# A nanobody against a LytTR family regulator

Our target is a LytTR family transcriptional regulator from Eubacterium ventriosum, possibly just one domain of it.

Target sequence: MLELKDGRKIIINSIVYTTFSGHYVTIFMSDGEQIQTRSTQKDFEKMMESFGQLIPSFKGVMVNLEQVDGIEEDRFRMKDGEFVPISRRKYGEVKKQYTDFLMKKLMEKEET

The site combines strand residues Asp69, Gly70, Ile71 and Arg77 with a helical stretch from Tyr91 to Glu110. Our binder is a nanobody, numbered sequentially along its chain.

Starting binder: EVQLVESGGGLVQAGGSLRLSCVASGIPVSELPLAWYRQPPGNERDWVATIVGDRIEYADSVKGRFTVSRDNAKNTLYLQMNSLEPEDTATYYCWDMVRNIWGQGTLVTVSS

Backbone model:
Amino acid sequence: MLELKDGRKIIINSIVYTTFSGHYVTIFMSDGEQIQTRSTQKDFEKMMESFGQLIPSFKGVMVNLEQVDGIEEDRFRMKDGEFVPISRRKYGEVKKQYTDFLMKKLMEKEET
Amino acid sequence: EVQLVESGGGLVQAGGSLRLSCVASGIPVSELPLAWYRQPPGNERDWVATIVGDRIEYADSVKGRFTVSRDNAKNTLYLQMNSLEPEDTATYYCWDMVRNIWGQGTLVTVSS
Repeated sequence: MLELKDGRKIIINSIVYTTFSGHYVTIFMSDGEQIQTRSTQKDFEKMMESFGQLIPSFKGVMVNLEQVDGIEEDRFRMKDGEFVPISRRKYGEVKKQYTDFLMKKLMEKEET
Repeated sequence: EVQLVESGGGLVQAGGSLRLSCVASGIPVSELPLAWYRQPPGNERDWVATIVGDRIEYADSVKGRFTVSRDNAKNTLYLQMNSLEPEDTATYYCWDMVRNIWGQGTLVTVSS
């Protein structure tokens, strides 16, 4: 559960991806809603990393791995049909993070 | 472009063995994060095993009976199935986890 400065609470699993521009983060929700909040990029990324399913994929972009359908041509293909870019410099690292996430989910499902 | 083709399914008596093959094209099999899944008649697909790099994981229901291996020269992933039970009856699929690409499947029927 993420609490915004205005007191609104949002479900982390409903976040598709986020973008940073200027002093604002835009949060793209699975229902099509867009939510803006004021934050530095550094502070926002630190907060999102604590939830364990959002990772930086590109400059100023974080992606929710729970909402990814696969990787196509160096981009994340999202379940809602959007594409989220992956940094060319860190492509191998980001791909490994995604594969590790998928493996963890498979192992958790098997144990429960 | 990646293509996966399964083969080696058939009819076998309980207690018997089969080896399934998944032939990959487009990318060396050693570089693919691959999984075996199975779909019993009238049911959903169930995870069987995963191989990513040198890491191999198995579902509890097949652990000790099934073994995954690669033959890089033939660009092929194998699933060796021993001590087969009627509950192992299913269509077996090879899956590229990252690209979300499935093979066509190969049917295994285990009779008592």

Every structure here is a computer model, and every binding outcome is predicted from those models rather than measured. Each mutant makes one swap in the best binder so far, which I call the template.

## CDR3 and the strands

We begin in CDR3 with arginine 99 to aspartate. The starting binder has no reliable pose, so we cannot say what the arginine touches. If tested, this mutant should come out behind the template. Its pose is also uncertain, so contacts offer no explanation.

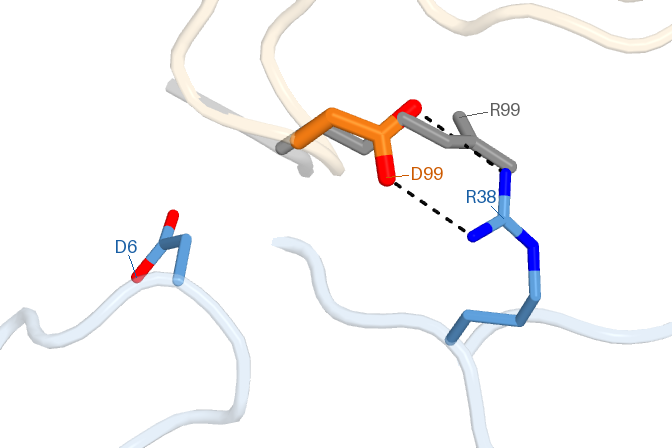
Arginine 99 to aspartate near target Asp6 and Arg38, with the old binder overlaid on the new pose; old side chains are gray, new ones orange and target residues blue. Only one of the repeated predictions is pictured each time, with dashes for its possible hydrogen bonds; some don't hold up in repeat predictions, and the text doesn't count them.

Now we take the same unplaced residue and swap arginine 99 to glutamine. In predicted binding, the advantage goes to the mutant, which becomes the template. A pose emerges, with the glutamine grazing target Ile71 and Arg77. Perhaps a neutral side chain suits this spot better than either charge.

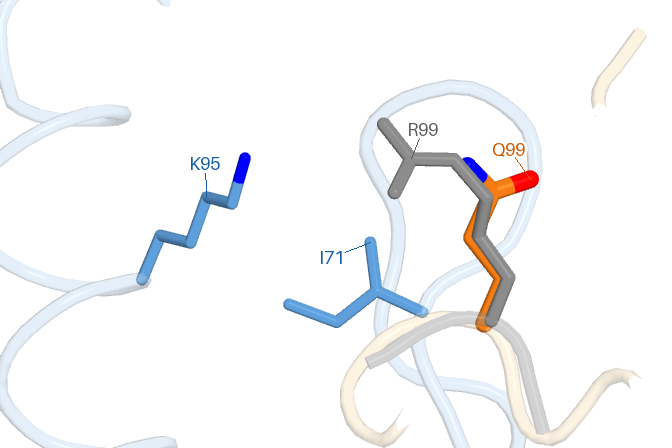
Arginine 99 to glutamine, with target Ile71 and Lys95.

## CDR2 and the helical face

In CDR2, we swap glutamate 57 to isoleucine, where the glutamate rests against target Met107. Relative to the template, this makes a poorer predicted binder. The pose becomes uncertain. The glutamate's flexibility or polar tip may matter, even beside a greasy methionine.

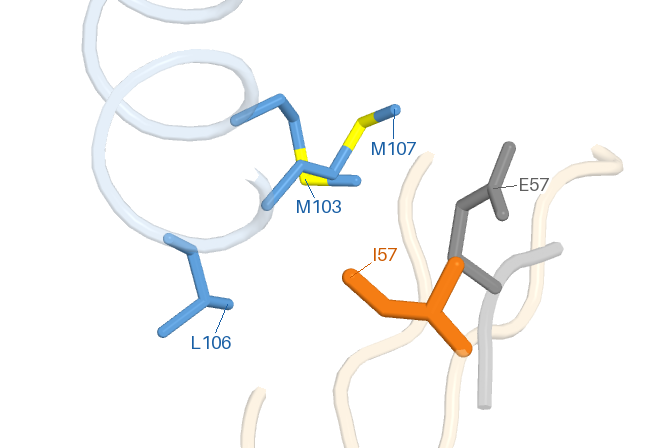
Glutamate 57 to isoleucine, with target Met103, Leu106 and Met107.

Also in CDR2 is threonine 50 to phenylalanine; the threonine lies against target Met103. Predicted binding is judged equivalent, so the template stays. The ring reaches both Met103 and Met107, but binder Trp47 and Glu57 lose Met107, and binder Met97 loses Met103. Gains and losses seem to cancel.

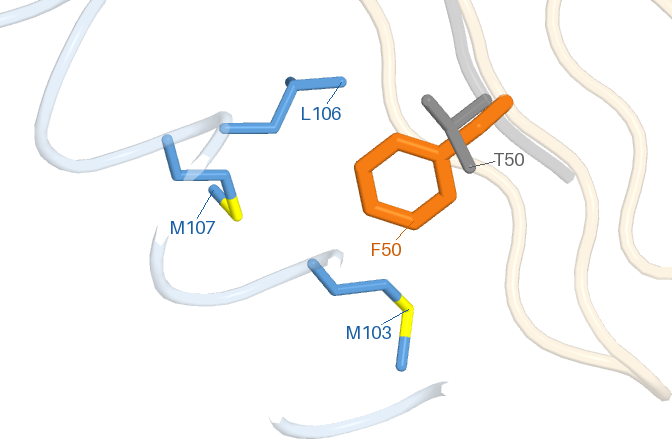
Threonine 50 to phenylalanine, with target Met103, Leu106 and Met107.

Next is arginine 55 to asparagine, at a CDR2 residue that only brushes target Met103. If tested, it should come out level with the template. The binder adopts a different pose, with the asparagine lying against target Lys59 and hydrogen bonding to its backbone, for no predicted gain.

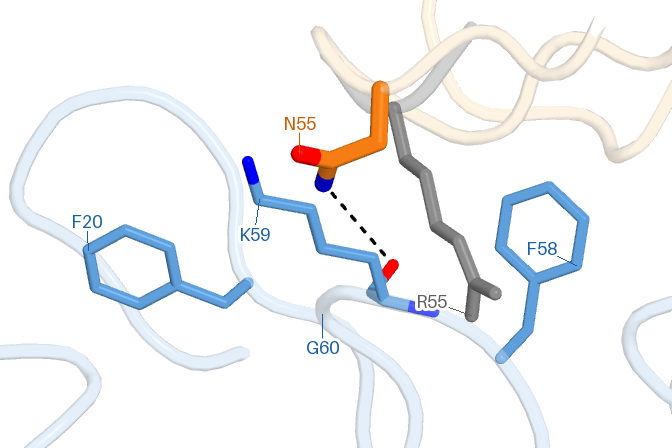
Arginine 55 to asparagine near target Phe58, Lys59 and Gly60, with the old binder overlaid on the new pose.

What about arginine 55 to serine, replacing that same light touch on Met103? The prediction is a tie. The pose again changes, setting the serine against target Lys59. Arginine seems dispensable, though the shifted poses make that hard to interpret, and we keep it.

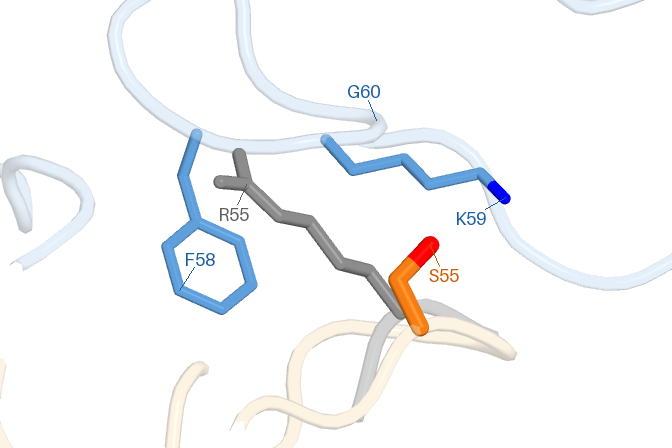
Arginine 55 to serine near target Phe58, Lys59 and Gly60, with the old binder overlaid on the new pose.

## Polar residues in the site

Back in CDR3, we swap asparagine 100 to aspartate. The asparagine hydrogen bonds to both the backbone and side chain of target Asp69. This makes a far poorer predicted binder, with no dependable pose. Aspartate cannot donate those bonds from its side chain, and probably repels Asp69.

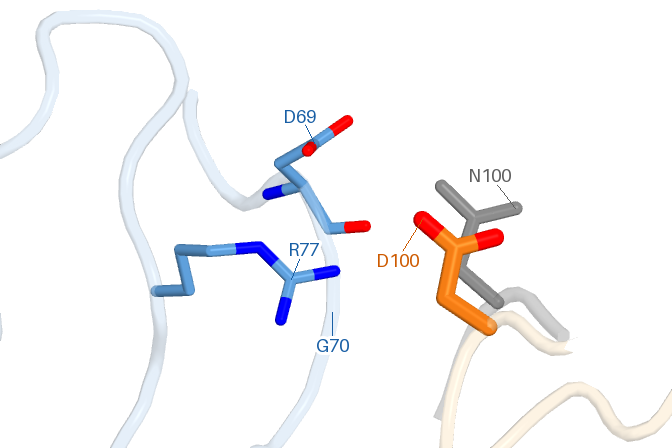
Asparagine 100 to aspartate, overlaid on the earlier pose, with target Asp69, Gly70 and Arg77.

In CDR1 comes proline 33 to aspartate, where the proline sits against target Thr99. Predicted binding is judged better, and this becomes the template. The aspartate forms a salt bridge with target Lys95. That pairing probably outweighs the packing lost between binder Val52 and target Thr99, and between binder Glu57 and target Met107.

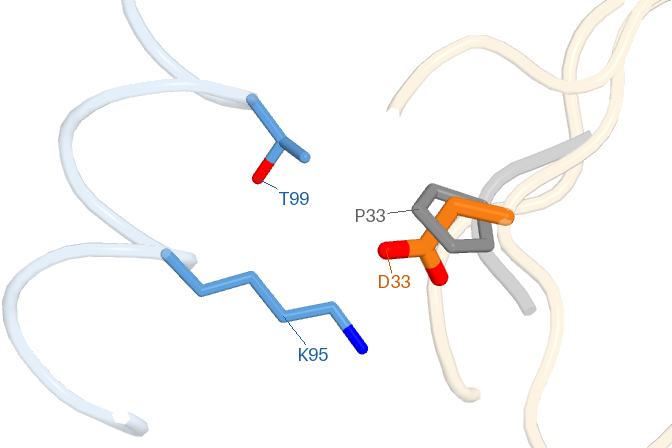
Proline 33 to aspartate, with target Lys95 and Thr99.

## Around Met103

On this template we revisit threonine 50 to phenylalanine, with the threonine still against target Met103. If tested, the mutant should come out ahead, so we carry it forward. The ring now spans target Met103, Leu106 and Met107. Binder Trp47 trades Leu106 for a hydrogen bond to target Glu110, while binder Arg55 settles onto Met103 as binder Glu57 and Met97 leave it. This swap tied earlier, so its value apparently depends on Asp33 being in the binder.

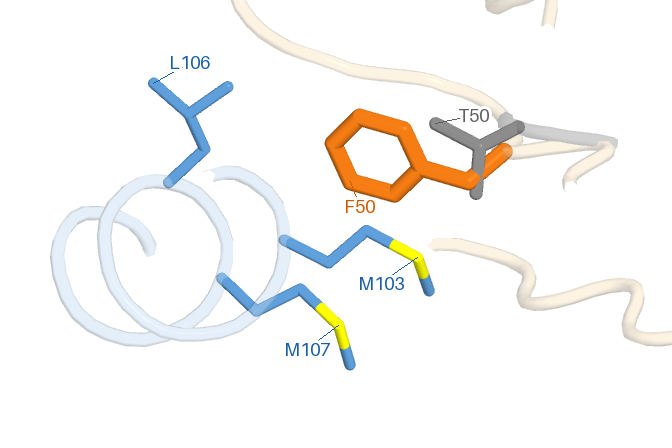
Threonine 50 to phenylalanine, with target Met103, Leu106 and Met107.

Nearby, we swap valine 52 to glutamine; this CDR2 valine also leans on target Met103. The template has a large predicted advantage. Glutamine keeps that contact and hydrogen bonds to target Thr99, but binder Trp47 loses its bond to Glu110 and binder Arg55 leaves Met103. Despite some new packing elsewhere, the longer side chain seems to disturb the fit.

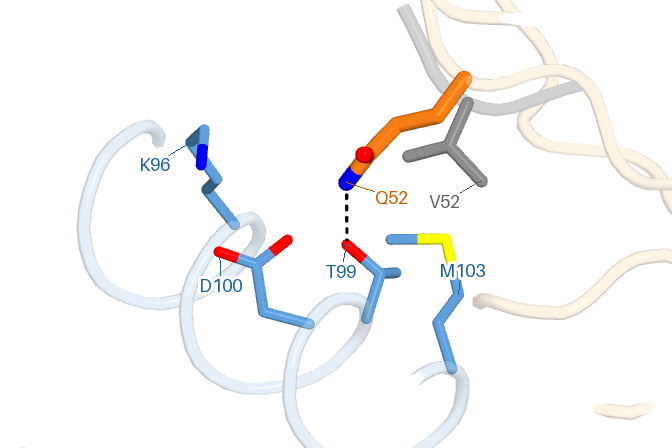
Valine 52 to glutamine, with target Lys96, Thr99, Asp100 and Met103.

## Between strand and helix

Consider valine 98 to tyrosine in CDR3. The valine nestles against target Ile71 and Lys95, and its backbone hydrogen bonds to that of Ile71. The swap makes a much poorer predicted binder. No reliable pose remains, plausibly because the ring is too large for the space.

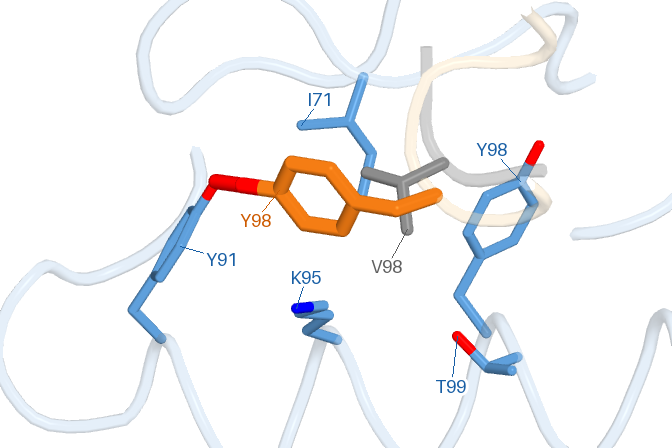
Valine 98 to tyrosine, with target Ile71, Tyr91, Lys95, Tyr98 and Thr99.

Valine 98 to threonine puts a similar shape into those same contacts. Predicted binding is judged far worse. The backbone bond and Lys95 contact survive, but packing on target Ile71 disappears. With a hydroxyl replacing a methyl, we can infer that this position needs nonpolar character as well as the right size.

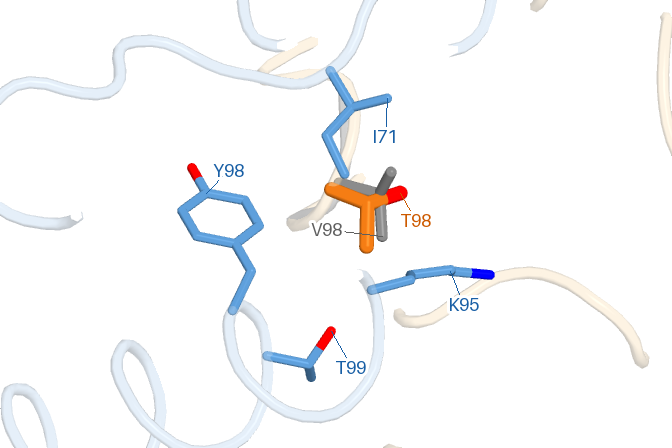
Valine 98 to threonine, with target Ile71, Lys95, Tyr98 and Thr99.

## Along the helical face

We return to the valine resting on target Met103, with valine 52 to phenylalanine. If tested, it should come out far behind the template. The model cannot place it with confidence. Taken with glutamine, this suggests little room for anything larger, polar or not.

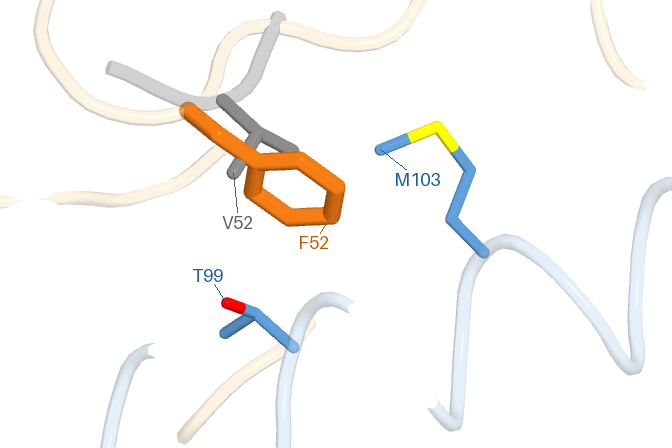
Valine 52 to phenylalanine, with target Thr99 and Met103.

Phenylalanine 50 to alanine removes the ring covering target Met103, Leu106 and Met107. The prediction is a tie, and phenylalanine stays. Alanine touches only Met103, but binder Trp47 regains Leu106 and binder Glu57 regains Met103. Neighbors apparently compensate, so the ring itself is not essential.

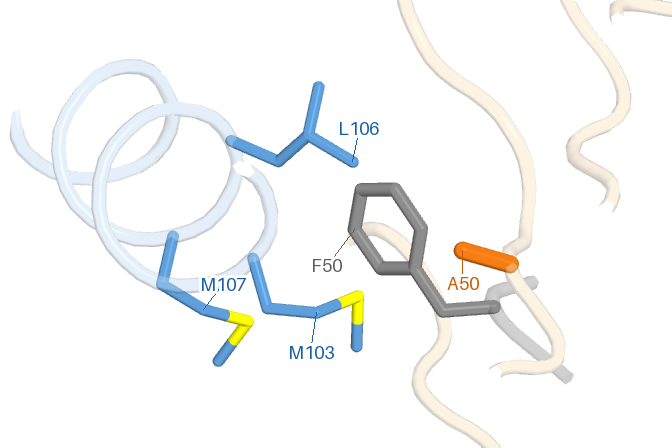
Phenylalanine 50 to alanine, with target Met103, Leu106 and Met107.

Next is aspartate 33 to phenylalanine. In this template's model, the aspartate only skims target Lys95 and Thr99. The swap makes a far poorer predicted binder, without a trustworthy pose. Lost attraction to the lysine, added bulk, or both could be responsible.

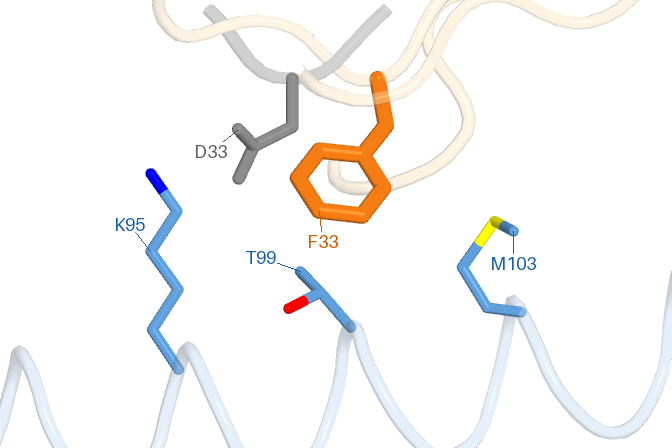
Aspartate 33 to phenylalanine, with target Lys95, Thr99 and Met103.

In CDR3, we swap methionine 97 to leucine, where the methionine presses on target Leu102. Predicted binding is judged better, and we adopt it. Leucine only lightly touches target Tyr98, Leu102 and Met103, while binder Val52 regains target Thr99. Its own contacts hardly explain the gain; perhaps it lets its neighbors sit better.

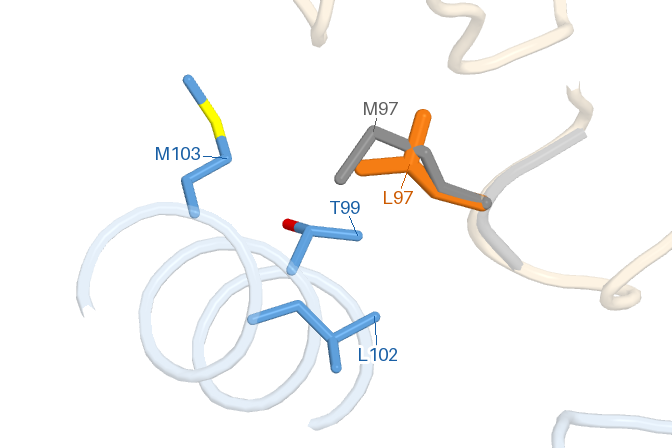
Methionine 97 to leucine, with target Thr99, Leu102 and Met103.

## The edges of the interface

Alanine 59 to tyrosine changes a CDR2 residue with no lasting target contact. If tested, it should fall behind the template. The tyrosine reaches target Glu110, and the backbone of binder Asp60 hydrogen bonds to that glutamate, but their negative charges come close. Binder Trp47 also loses Met107, and binder Trp95 loses Leu106. Repulsion and lost packing probably outweigh the additions.

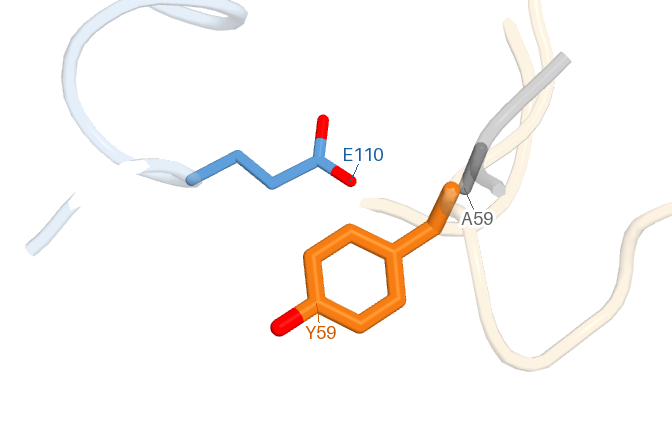
Alanine 59 to tyrosine, with target Glu110.

Over at the strands, asparagine 100 to phenylalanine replaces the residue hydrogen bonded to target Asp69. Predicted binding strongly favors the template. The ring lies against target Asp69, Gly70 and Leu102, but the hydrogen bonds are gone. Binder Leu97 gains packing on Leu102, while binder Val52 loses target Thr99. As with aspartate, the missing hydrogen bond donor is the likely problem.

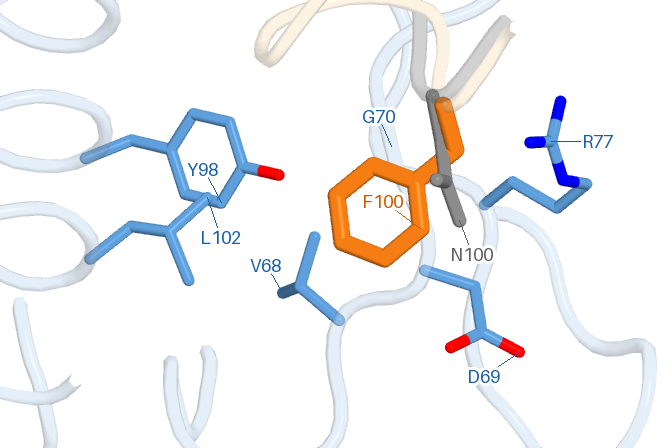
Asparagine 100 to phenylalanine, with target Asp69, Gly70, Arg77 and Leu102.

In CDR1, serine 30 to asparagine changes a residue that makes no consistent contact. This gives an equivalent predicted binder, so serine stays. Asparagine finds no steady partner either, which probably explains the indifference.

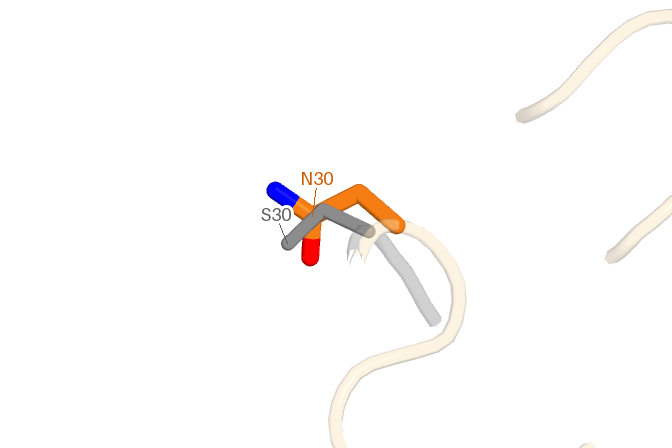
Serine 30 to asparagine, with no target residue close enough to draw.

## What this target wants

The best design carries arginine 99 to glutamine, proline 33 to aspartate, threonine 50 to phenylalanine and methionine 97 to leucine. It is predicted to bind far better than the start, with moderate confidence in the modeled interface.

Final binder: EVQLVESGGGLVQAGGSLRLSCVASGIPVSELDLAWYRQPPGNERDWVAFIVGDRIEYADSVKGRFTVSRDNAKNTLYLQMNSLEPEDTATYYCWDLVQNIWGQGTLVTVSS

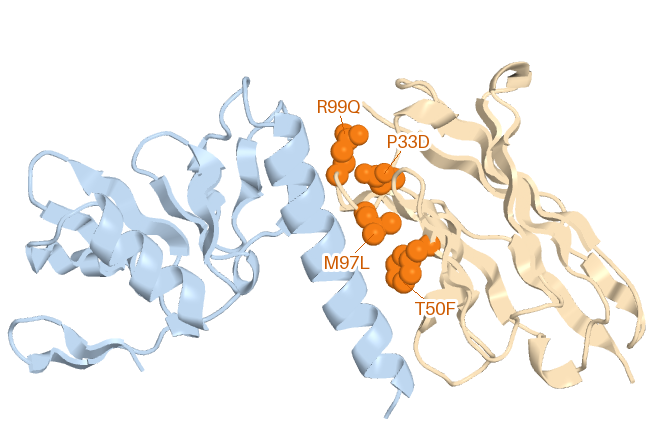
The final complex, with the target pale blue, the binder pale orange and the changed side chains as orange spheres.

At the strands, the predictions favor a compact, nonpolar binder Val98 against target Ile71, and binder Asn100 donating hydrogen bonds to target Asp69. Between them they favor neutral Gln99, whose backbone bonds to target Arg77. In CDR1, they favor Asp33 paired with target Lys95.

On the helical face, they favor a small Val52 against target Thr99 and Met103, and leucine over methionine at binder position 97. Binder Trp47, Phe50, Arg55, Glu57 and Trp95 together cover target Met103, Leu106 and Met107, though positions 50 and 55 tolerate smaller residues.

In the binder, the predictions argue against bulk at 33, 52, 59 and 98, a hydroxyl at 98, isoleucine at 57, negative charge at 99 or 100, and trading the hydrogen bonds of Asn100 for packing.